Changing an antibody against an Inhibitor I9 domain, residue by residue

The starting design was an antibody Fv of 231 residues, sitting against the strands and neighbouring loops of an Inhibitor I9 domain-containing protein from Burkholderiales. The structures and binding changes described here were all predicted by computer, and none was measured.

Target sequence: MTTLTLTFNGLPGEARRALGGLLRRYRSAYFVERSSNEFAVTADEATAAELARQPHWSTRPAPAPAR

Starting design: VH: EVQLVESGAEVKKPGSSVKVSCKASGGSFSDSLFSWVRQAPGQGLEWMGGIIPFLGTANYAQKFQGRVTITADRSTSTVYMELSGLRSEDTAVYYCARFENVSGLKISELWGRGTLVTVSS VL: QSVLTQPPSASGTPGQRVTISCSGSSSNVGDYYVYWYQQLPGTAPKLLIYRNDERPSGVPDRFSGSKSGTSASLAISGLRSEDEADYYCATFGDSGYEMVFGGGTKLTVL

Predicted starting complex, target first:
């Protein structure tokens, strides 16, 4: 499983609404709202790869919990 | 009624293992995050790890890596936490908590009543 | 030790306003949502404030949260004896799974 950080690149305050589309499309992903425009998402590798290509979102790897 | 039902209190010897269960009665299971949080007597809250049942992979706090195993059984809507190599400092109340996926855009969290695990010789 | 620092205790008299601080860093409190939990004696923690300043249904409006810079604050106005409890701030860690709790504040109502 892969955890990504998703940051919305659009207008301020629009992130939750934009997330609604991702939530409906990617039902096998778990999202945590970290700020008004940034989400942590955990998904399988295939879904994570699709999320990394979404328009209007920037992604970066989230670090695994420290060992 | 929506609730988390944890297994009963346990008394264990040092070096043994304990497995605590957390059964979700109603509400979402497979797409929720289930976390285990413990609290030693007179101490603060300490996150141990969590699992999202449909993803099947657990994450653990570094402090517990190698000693804790968190699993989910989707057929019984039950999450388990097993802690091995018990020491006296593992005496604590062990809470399970459910955090609903943001997918519903609804903030909902639920806590079990806690399971006291006492480690004594 | 917790990366979120709270005073170990706080006190007030009935009717007063009391505040409890939670000091973190830019990488947690500064950038990300802060949550507050109330733990009454012998009970599980209860979510009191989410997303810095929002209240779940059923939490009285005399509880409020705020955040400035790398510090968050819980305020309790109209203090009541039943508010005597432990209070914890929290954030989600970088993995999205990890809960990070402050050390907790024991509130005494005198």
């Amino acid at each position: 499983m892969t955890t990504l950080t998703l940051t919305f690149n659009g207008l301020p305050g629009e992130a939750r609404r934009a997330l609604g589309g991702l939530l409906r499309r990617y039902r096998s992903a778990y999202f945590v709202e970290r700020s008004s425009n940034e989400f942590a998402v955990t998904a399988d590798e295939a879904t994570a790869a699709e999320l990394a290509r979404q328009p209007h979102w920037s992604t970066r790897p989230a670090p695994a919990p420290a060992r | 009624e929506v609730q988390l039902v944890e297994s009963g209190a346990e008394v264990k010897k040092p070096g043994s293992s304990v497995k605590v269960s957390c059964k979700a009665s109603g509400g979402s299971f497979s797409d929720s995050l289930f976390s285990w949080v413990r609290q030693a007597p007179g101490q603060g809250l300490e996150w141990m790890g969590g699992i999202i049942p449909f993803l099947g992979t657990a994450n653990y706090a570094q402090k517990f890596q190698g000693r804790v195993t968190i699993t989910a059984d989707r057929s019984t809507s039950t999450v388990y936490m097993e802690l091995s190599g018990l020491r006296s400092e593992d005496t604590a109340v062990y809470y399970c908590a459910r955090f609903e996926n943001v997918s519903g855009l609804k903030i909902s969290e639920l806590w079990g009543r806690g399971t006291l695990v006492t480690v004594s010789s | 030790q917790s990366v979120l620092t709270q005073p170990p205790s706080a006190s007030g008299t009935p009717g007063q306003r009391v505040t409890i601080s939670c000091s973190g860093s830019s990488s947690n409190v500064g950038d990300y949502y802060v949550y507050w939990y109330q733990q009454l004696p012998g009970t599980a923690p209860k979510l009191l404030i989410y997303r810095n300043d929002e209240r779940p249904s059923g939490v009285p409006d005399r509880f409020s949260g705020s955040k400035s810079g790398t510090s968050a604050s819980l305020a309790i106005s109209g203090l009541r004896s039943e508010d005597e409890a432990d209070y914890y701030c929290a954030t989600f860690g970088d993995s999205g799974y990890e809960m990070v709790f402050g050390g907790g504040t024991k509130l005494t109502v005198l």

Antibody residues are labelled heavy or light and numbered sequentially along each chain; residues without a chain label belong to the target.

Heavy L33, I52 and N101 gathered around target Y30, with heavy N101 also hydrogen bonding to the backbone on either side of it. The light chain covered a charged stretch: light R51 formed a salt bridge with E33, light Y33 lay along E33, R34 and S35, and light Y32 reached R34 and E38. Each new design was compared with the baseline, the best design up to that point.

Light D31Y + Y32D, both in CDR-L1, made predicted binding much weaker. Light D31 had only grazed the target, while light Y32 had rested against R34 and hydrogen bonded to E38. The variant could not be placed reliably, so its contacts are unknown. An aspartate near E38 may have been repelled, though the two changes were not separated.

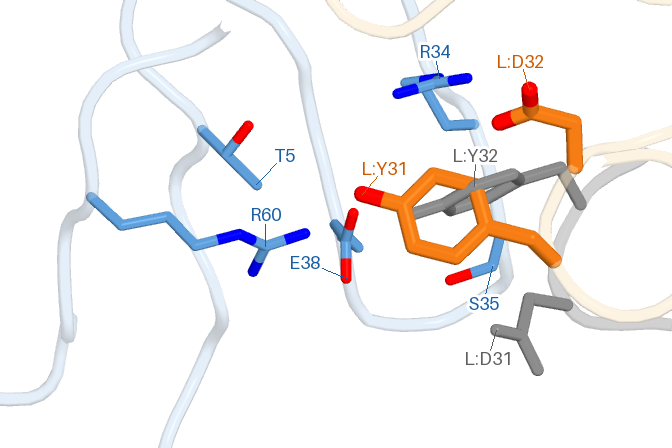
Light D31Y + Y32D overlaid on the baseline pose near target R34, S35 and E38, with old side chains gray, new ones orange and target residues blue. Only one of the repeated predictions is pictured each time, with dashes for its possible hydrogen bonds; the text follows the consensus of the predictions, so the two can differ.

With heavy N101P, in CDR-H3, the modelled interaction got much weaker, and no dependable pose emerged. Proline cannot reproduce the hydrogen bonds that asparagine made to the backbone of A29 and F31, and it also restricts the shape of a loop. Either could have mattered.

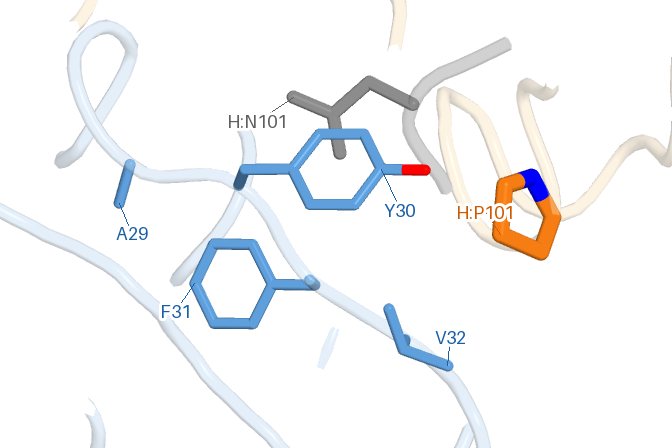
Heavy N101P overlaid on the baseline pose beside target A29, Y30, F31 and V32.

Light Y32K + F92H gave much stronger predicted binding and became the baseline. The lysine kept contact with R34 and replaced the tyrosine's hydrogen bond to E38 with a salt bridge. In CDR-L3, the phenylalanine had touched V32 and bonded to R34 through its backbone, whereas the histidine lay against R34. The whole pose shifted, bringing heavy L105 onto R16 and costing the heavy chain its contacts with A29 and A43. A positive charge facing E38 is a plausible benefit, but neither change can be credited alone.

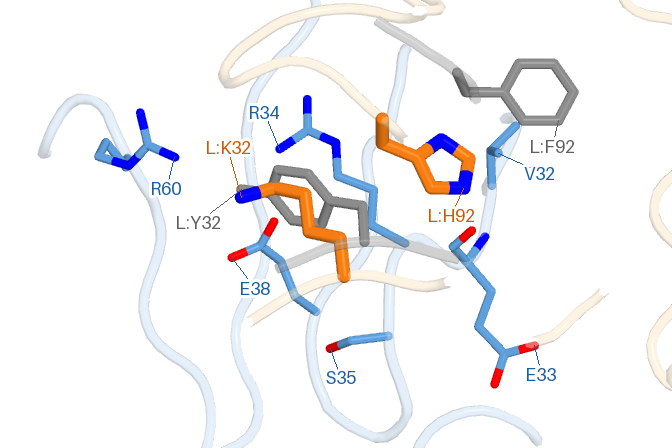
Light Y32K + F92H with target V32, E33, R34 and E38.

Heavy N101R left the modelled interaction much weaker. In the shifted pose, the asparagine only brushed Y30, F31 and V32. Arginine lay against Y30 and hydrogen bonded to the A29 backbone, but heavy L105 left R16 and light Y97 lost its bond to the T42 backbone. Accommodating the long side chain may have disturbed the fit elsewhere.

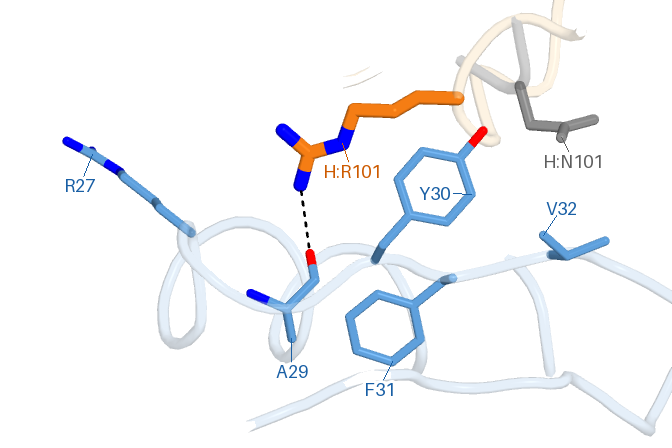
Heavy N101R beside target A29, Y30, F31 and V32.

Predicted binding was weaker with heavy L33F, in CDR-H1. Both residues contacted Y30, but the backbone hydrogen bond to it disappeared with phenylalanine. Light K32 also came close to the like charge of R34. The larger ring may have nudged the antibody out of position, despite new hydrogen bonds from the light chain.

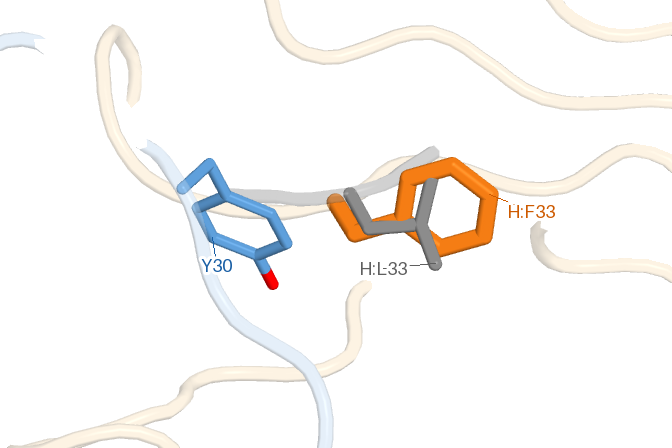
Heavy L33F next to target Y30.

Light D31H left predicted binding about the same. Aspartate had skimmed S35, and histidine made similarly faint contact with S35, N37 and E38. Other contacts came and went, but this position seemed too peripheral to matter much, and the baseline stood.

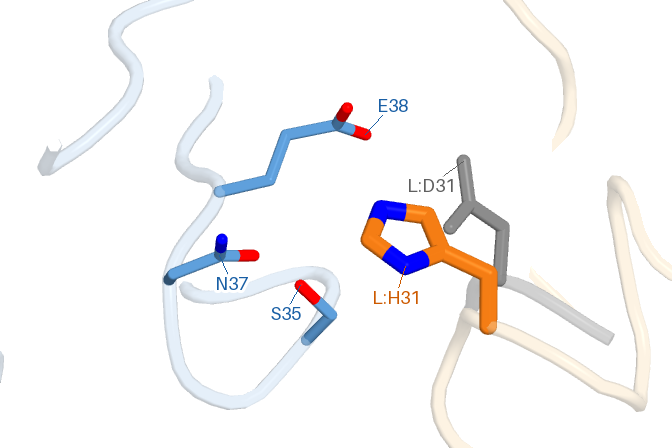
Light D31H near target S35, N37 and E38.

With light Y33F, the modelled interaction got stronger, and this design became the baseline. Removing the hydroxyl cost a hydrogen bond to the S36 backbone, but the ring still covered E33, R34 and S35, and the backbone pairing with R34 survived. Heavy K106 gained a backbone hydrogen bond to E33, light R51 settled against that same residue, and heavy L33 lost its contact with Y30. The ring was apparently the useful part, and shedding the hydroxyl may have allowed a closer fit around E33.

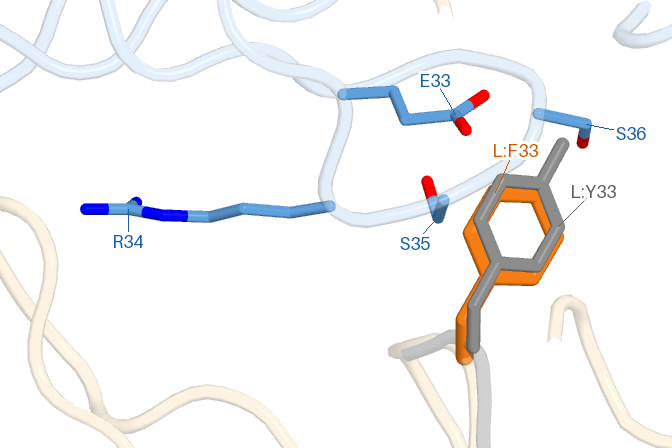
Light Y33F along target E33, R34, S35 and S36.

Heavy T57A + N101R weakened predicted binding. In CDR-H2, alanine kept little of the threonine's contact with T42. Heavy N101, which in this baseline hydrogen bonded to Y30 and touched V32, gave way to an arginine that engaged F31. Backbone hydrogen bonds from heavy G104 and K106 to E33 were lost, as was one from heavy D31 to Y30. Either change could have contributed.

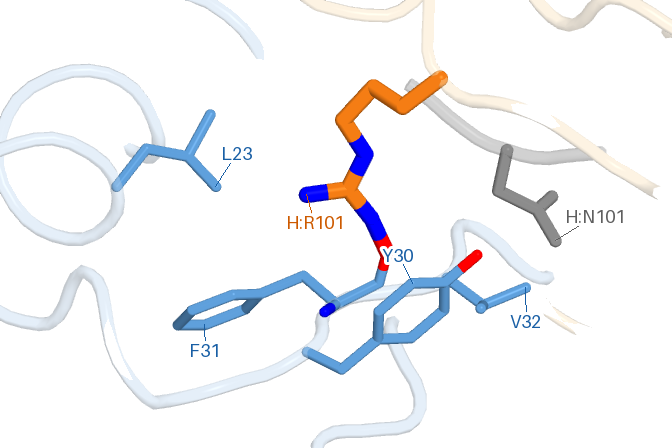
Heavy N101R, from the design that also carried heavy T57A, with target Y30, F31 and V32.

Heavy D31N, in CDR-H1, made no real difference to the modelled interaction and was not kept. Both residues bonded to Y30 through their backbone, which probably explains why the side chain's charge was dispensable.

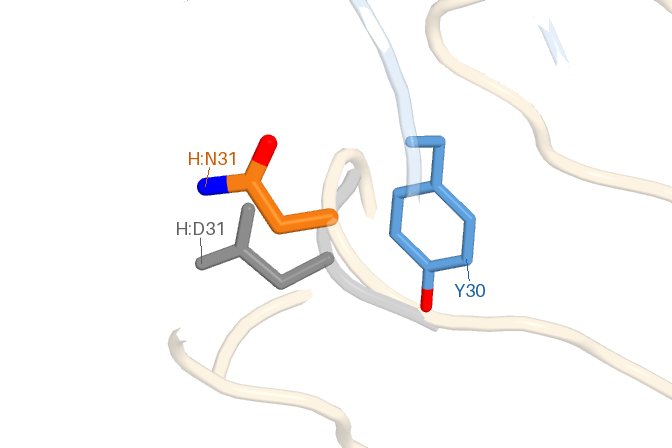
Heavy D31N beside target Y30.

For heavy D31N + N101R, predicted binding was weaker. Heavy N31 now hardly reached Y30, while the arginine leaned on Y30 and bonded to the A29 backbone. Heavy G104 and K106 again lost their bonds to E33. Since heavy D31N had been neutral alone, the arginine was the likelier cause.

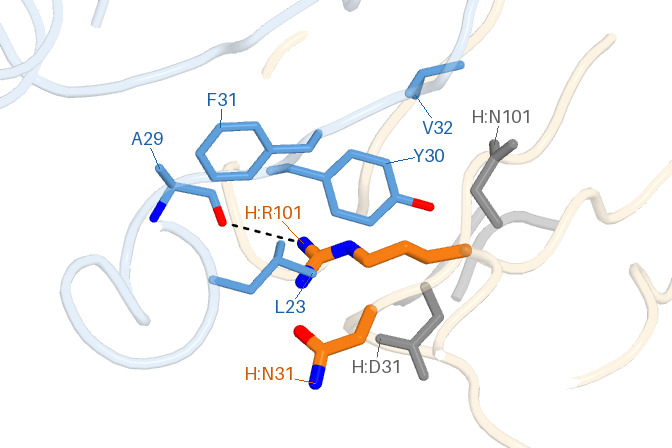
Heavy D31N + N101R with target A29, Y30, F31 and V32.

Heavy L55I + S103L made the modelled interaction much weaker. In CDR-H2, isoleucine kept the leucine's contacts with M1 and T42 and added Y30. In CDR-H3, the new leucine met the helix residues L19 and L23, giving up the backbone hydrogen bond that heavy S103 had made to R16. Extra hydrophobic contact often helps, so these contacts do not readily explain so large a drop, and neither change was isolated.

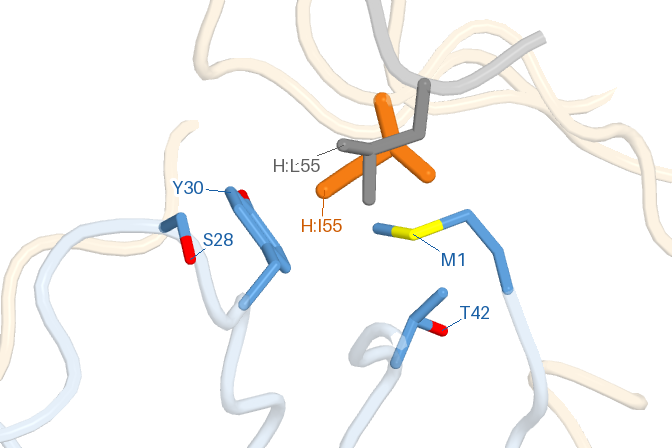
Heavy L55I, from the design that also carried heavy S103L, with target M1, Y30 and T42.

Predicted binding was essentially unchanged by heavy L55F. The ring retained M1 and T42 and reached Y30, while light K32 lost its salt bridge to E38. There seemed to be room for a larger hydrophobic residue here, but with no net gain the leucine stayed.

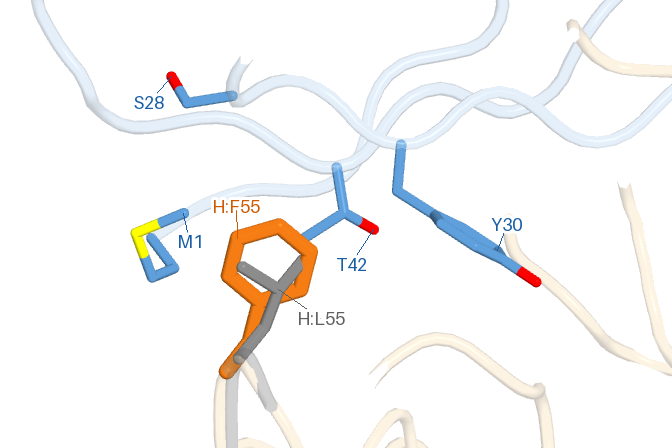
Heavy L55F among target M1, S28, Y30 and T42.

Heavy L55F + N101R produced much weaker predicted binding. The phenylalanine made the same contacts as it had alone. The arginine touched Y30 without the asparagine's hydrogen bond or its contact with V32, and heavy G104, heavy K106 and light R51 all lost contacts with E33. That pointed to the arginine, though the two bulky residues may have compounded each other near Y30.

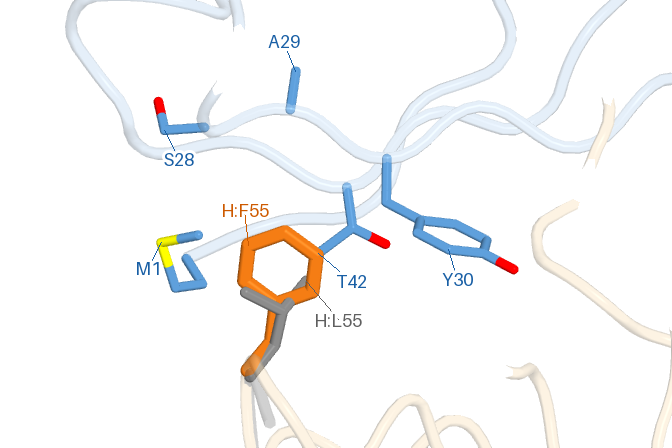
Heavy L55F, from the design that also carried heavy N101R, with target M1, Y30 and T42.

The modelled interaction got much weaker with light R51T + G93K, and the pose became too uncertain to read. Threonine could not supply the salt bridge that light R51, in CDR-L2, had made with E33. Lysine put bulk and positive charge where a CDR-L3 glycine had sat just within reach of R34. Both are plausible liabilities, but their shares are unknown.

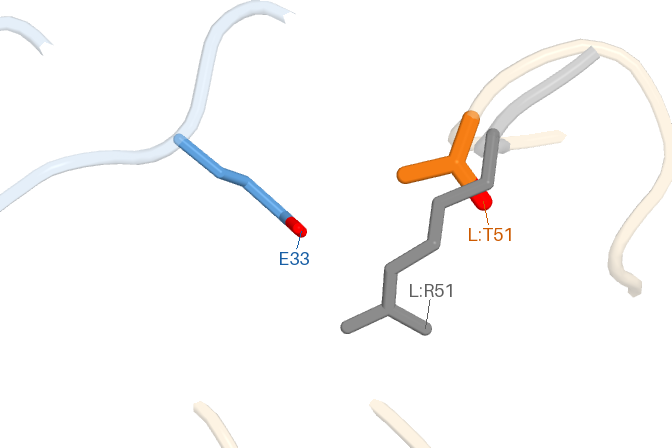
Light R51T, from the design that also carried light G93K, overlaid on the baseline pose at target E33.

Heavy N101R, made alone on this baseline, weakened predicted binding. Arginine again rested on Y30 without hydrogen bonding to it, and the backbone bonds from heavy D31 to Y30 and from heavy G104 and K106 to E33 disappeared. This change was therefore enough to cause the recurring losses at E33, probably by displacing the rest of CDR-H3.

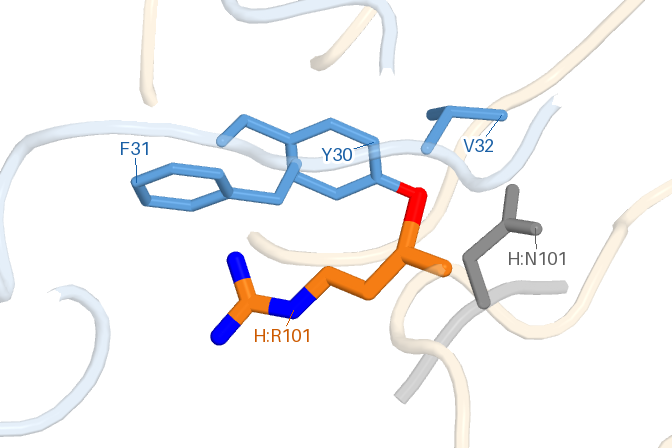
Heavy N101R against target Y30, F31 and V32.

With heavy N101D, predicted binding was much weaker. Aspartate is nearly the same shape as asparagine, yet it made only glancing contact with Y30 and F31, and heavy D31, L105 and K106 lost their holds on Y30, R16 and E33 respectively. Size alone could not explain this position's preferences. Taken with proline and arginine, the result suggested a need for a compact, neutral side chain able to donate a hydrogen bond.

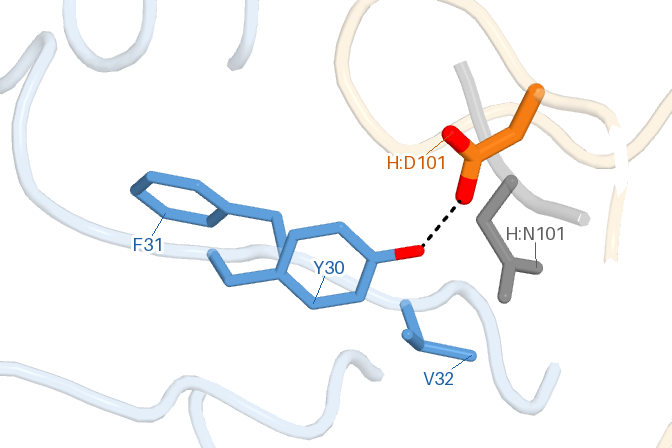
Heavy N101D near target Y30, F31 and V32.

Light S95T, in CDR-L3, left the modelled interaction about as strong as before and was not carried forward. Both residues only grazed R34, so the added methyl group probably had little to engage.

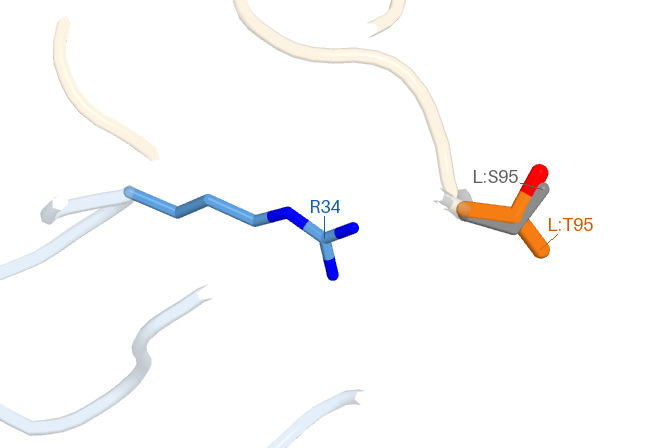
Light S95T near target R34.

Light G96W made predicted binding much weaker, with no trustworthy placement on the target. The glycine had lain at the edge of contact with T3, R34 and A40. Tryptophan may have been too large for that space, or CDR-L3 may have needed glycine's backbone flexibility.

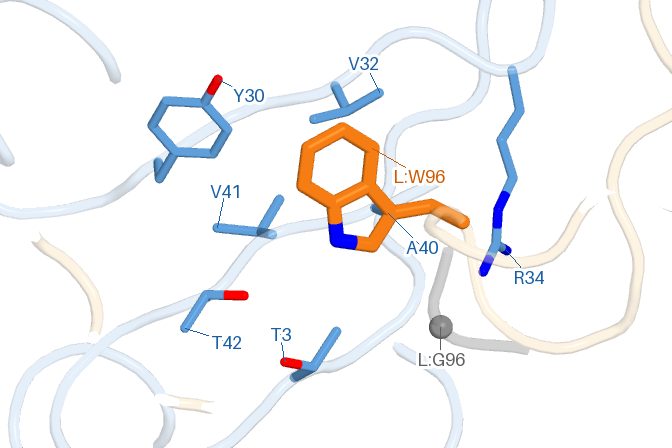
Light G96W overlaid on the baseline pose among target T3, V32, R34, A40 and T42.

The best design overall carried light Y32K + Y33F + F92H, with the heavy chain unchanged. Its predicted binding was much stronger than that of the starting design, and its interface was modelled with confidence.

Final design: VH: EVQLVESGAEVKKPGSSVKVSCKASGGSFSDSLFSWVRQAPGQGLEWMGGIIPFLGTANYAQKFQGRVTITADRSTSTVYMELSGLRSEDTAVYYCARFENVSGLKISELWGRGTLVTVSS VL: QSVLTQPPSASGTPGQRVTISCSGSSSNVGDKFVYWYQQLPGTAPKLLIYRNDERPSGVPDRFSGSKSGTSASLAISGLRSEDEADYYCATHGDSGYEMVFGGGTKLTVL

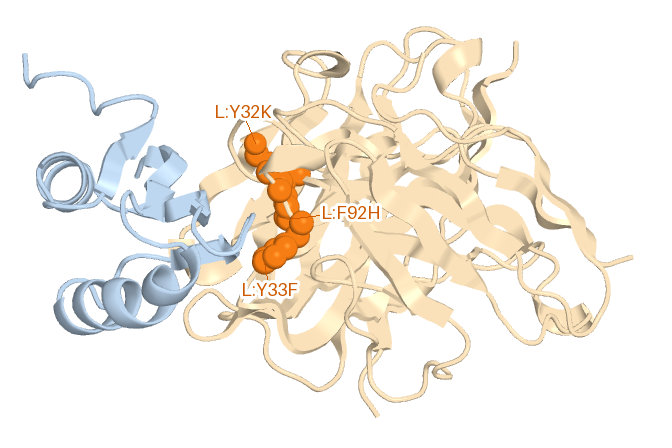
The final complex, with the target pale blue, the antibody pale orange and side chains that differ from the start shown as orange spheres.

The predictions favored a binder that gripped the target from Y30 to E38. On the light chain, that meant positive charges facing the acidic residues, light K32 at E38 and light R51 at E33, and an aromatic ring without a hydroxyl at light 33. Light H92 lay against R34, though its benefit was never separated from the lysine's, and light Y97 covered T3, V32 and A40 while hydrogen bonding to T42.

On the heavy chain, the predictions favored hydrophobic I52 and F54 around Y30, a hydrophobic residue at heavy 55 over M1 and T42, and above all asparagine at heavy 101, with the backbone of heavy G104 and K106 bonded to E33. Heavy 31, light 31 and light 95 tolerated the modest swaps tried. The changes to avoid were charge or proline at heavy 101, phenylalanine at heavy 33 and tryptophan at light 96. Aspartate at light 32, loss of light R51 and leucine at heavy 103 were also suspect, although each was tested only alongside another change.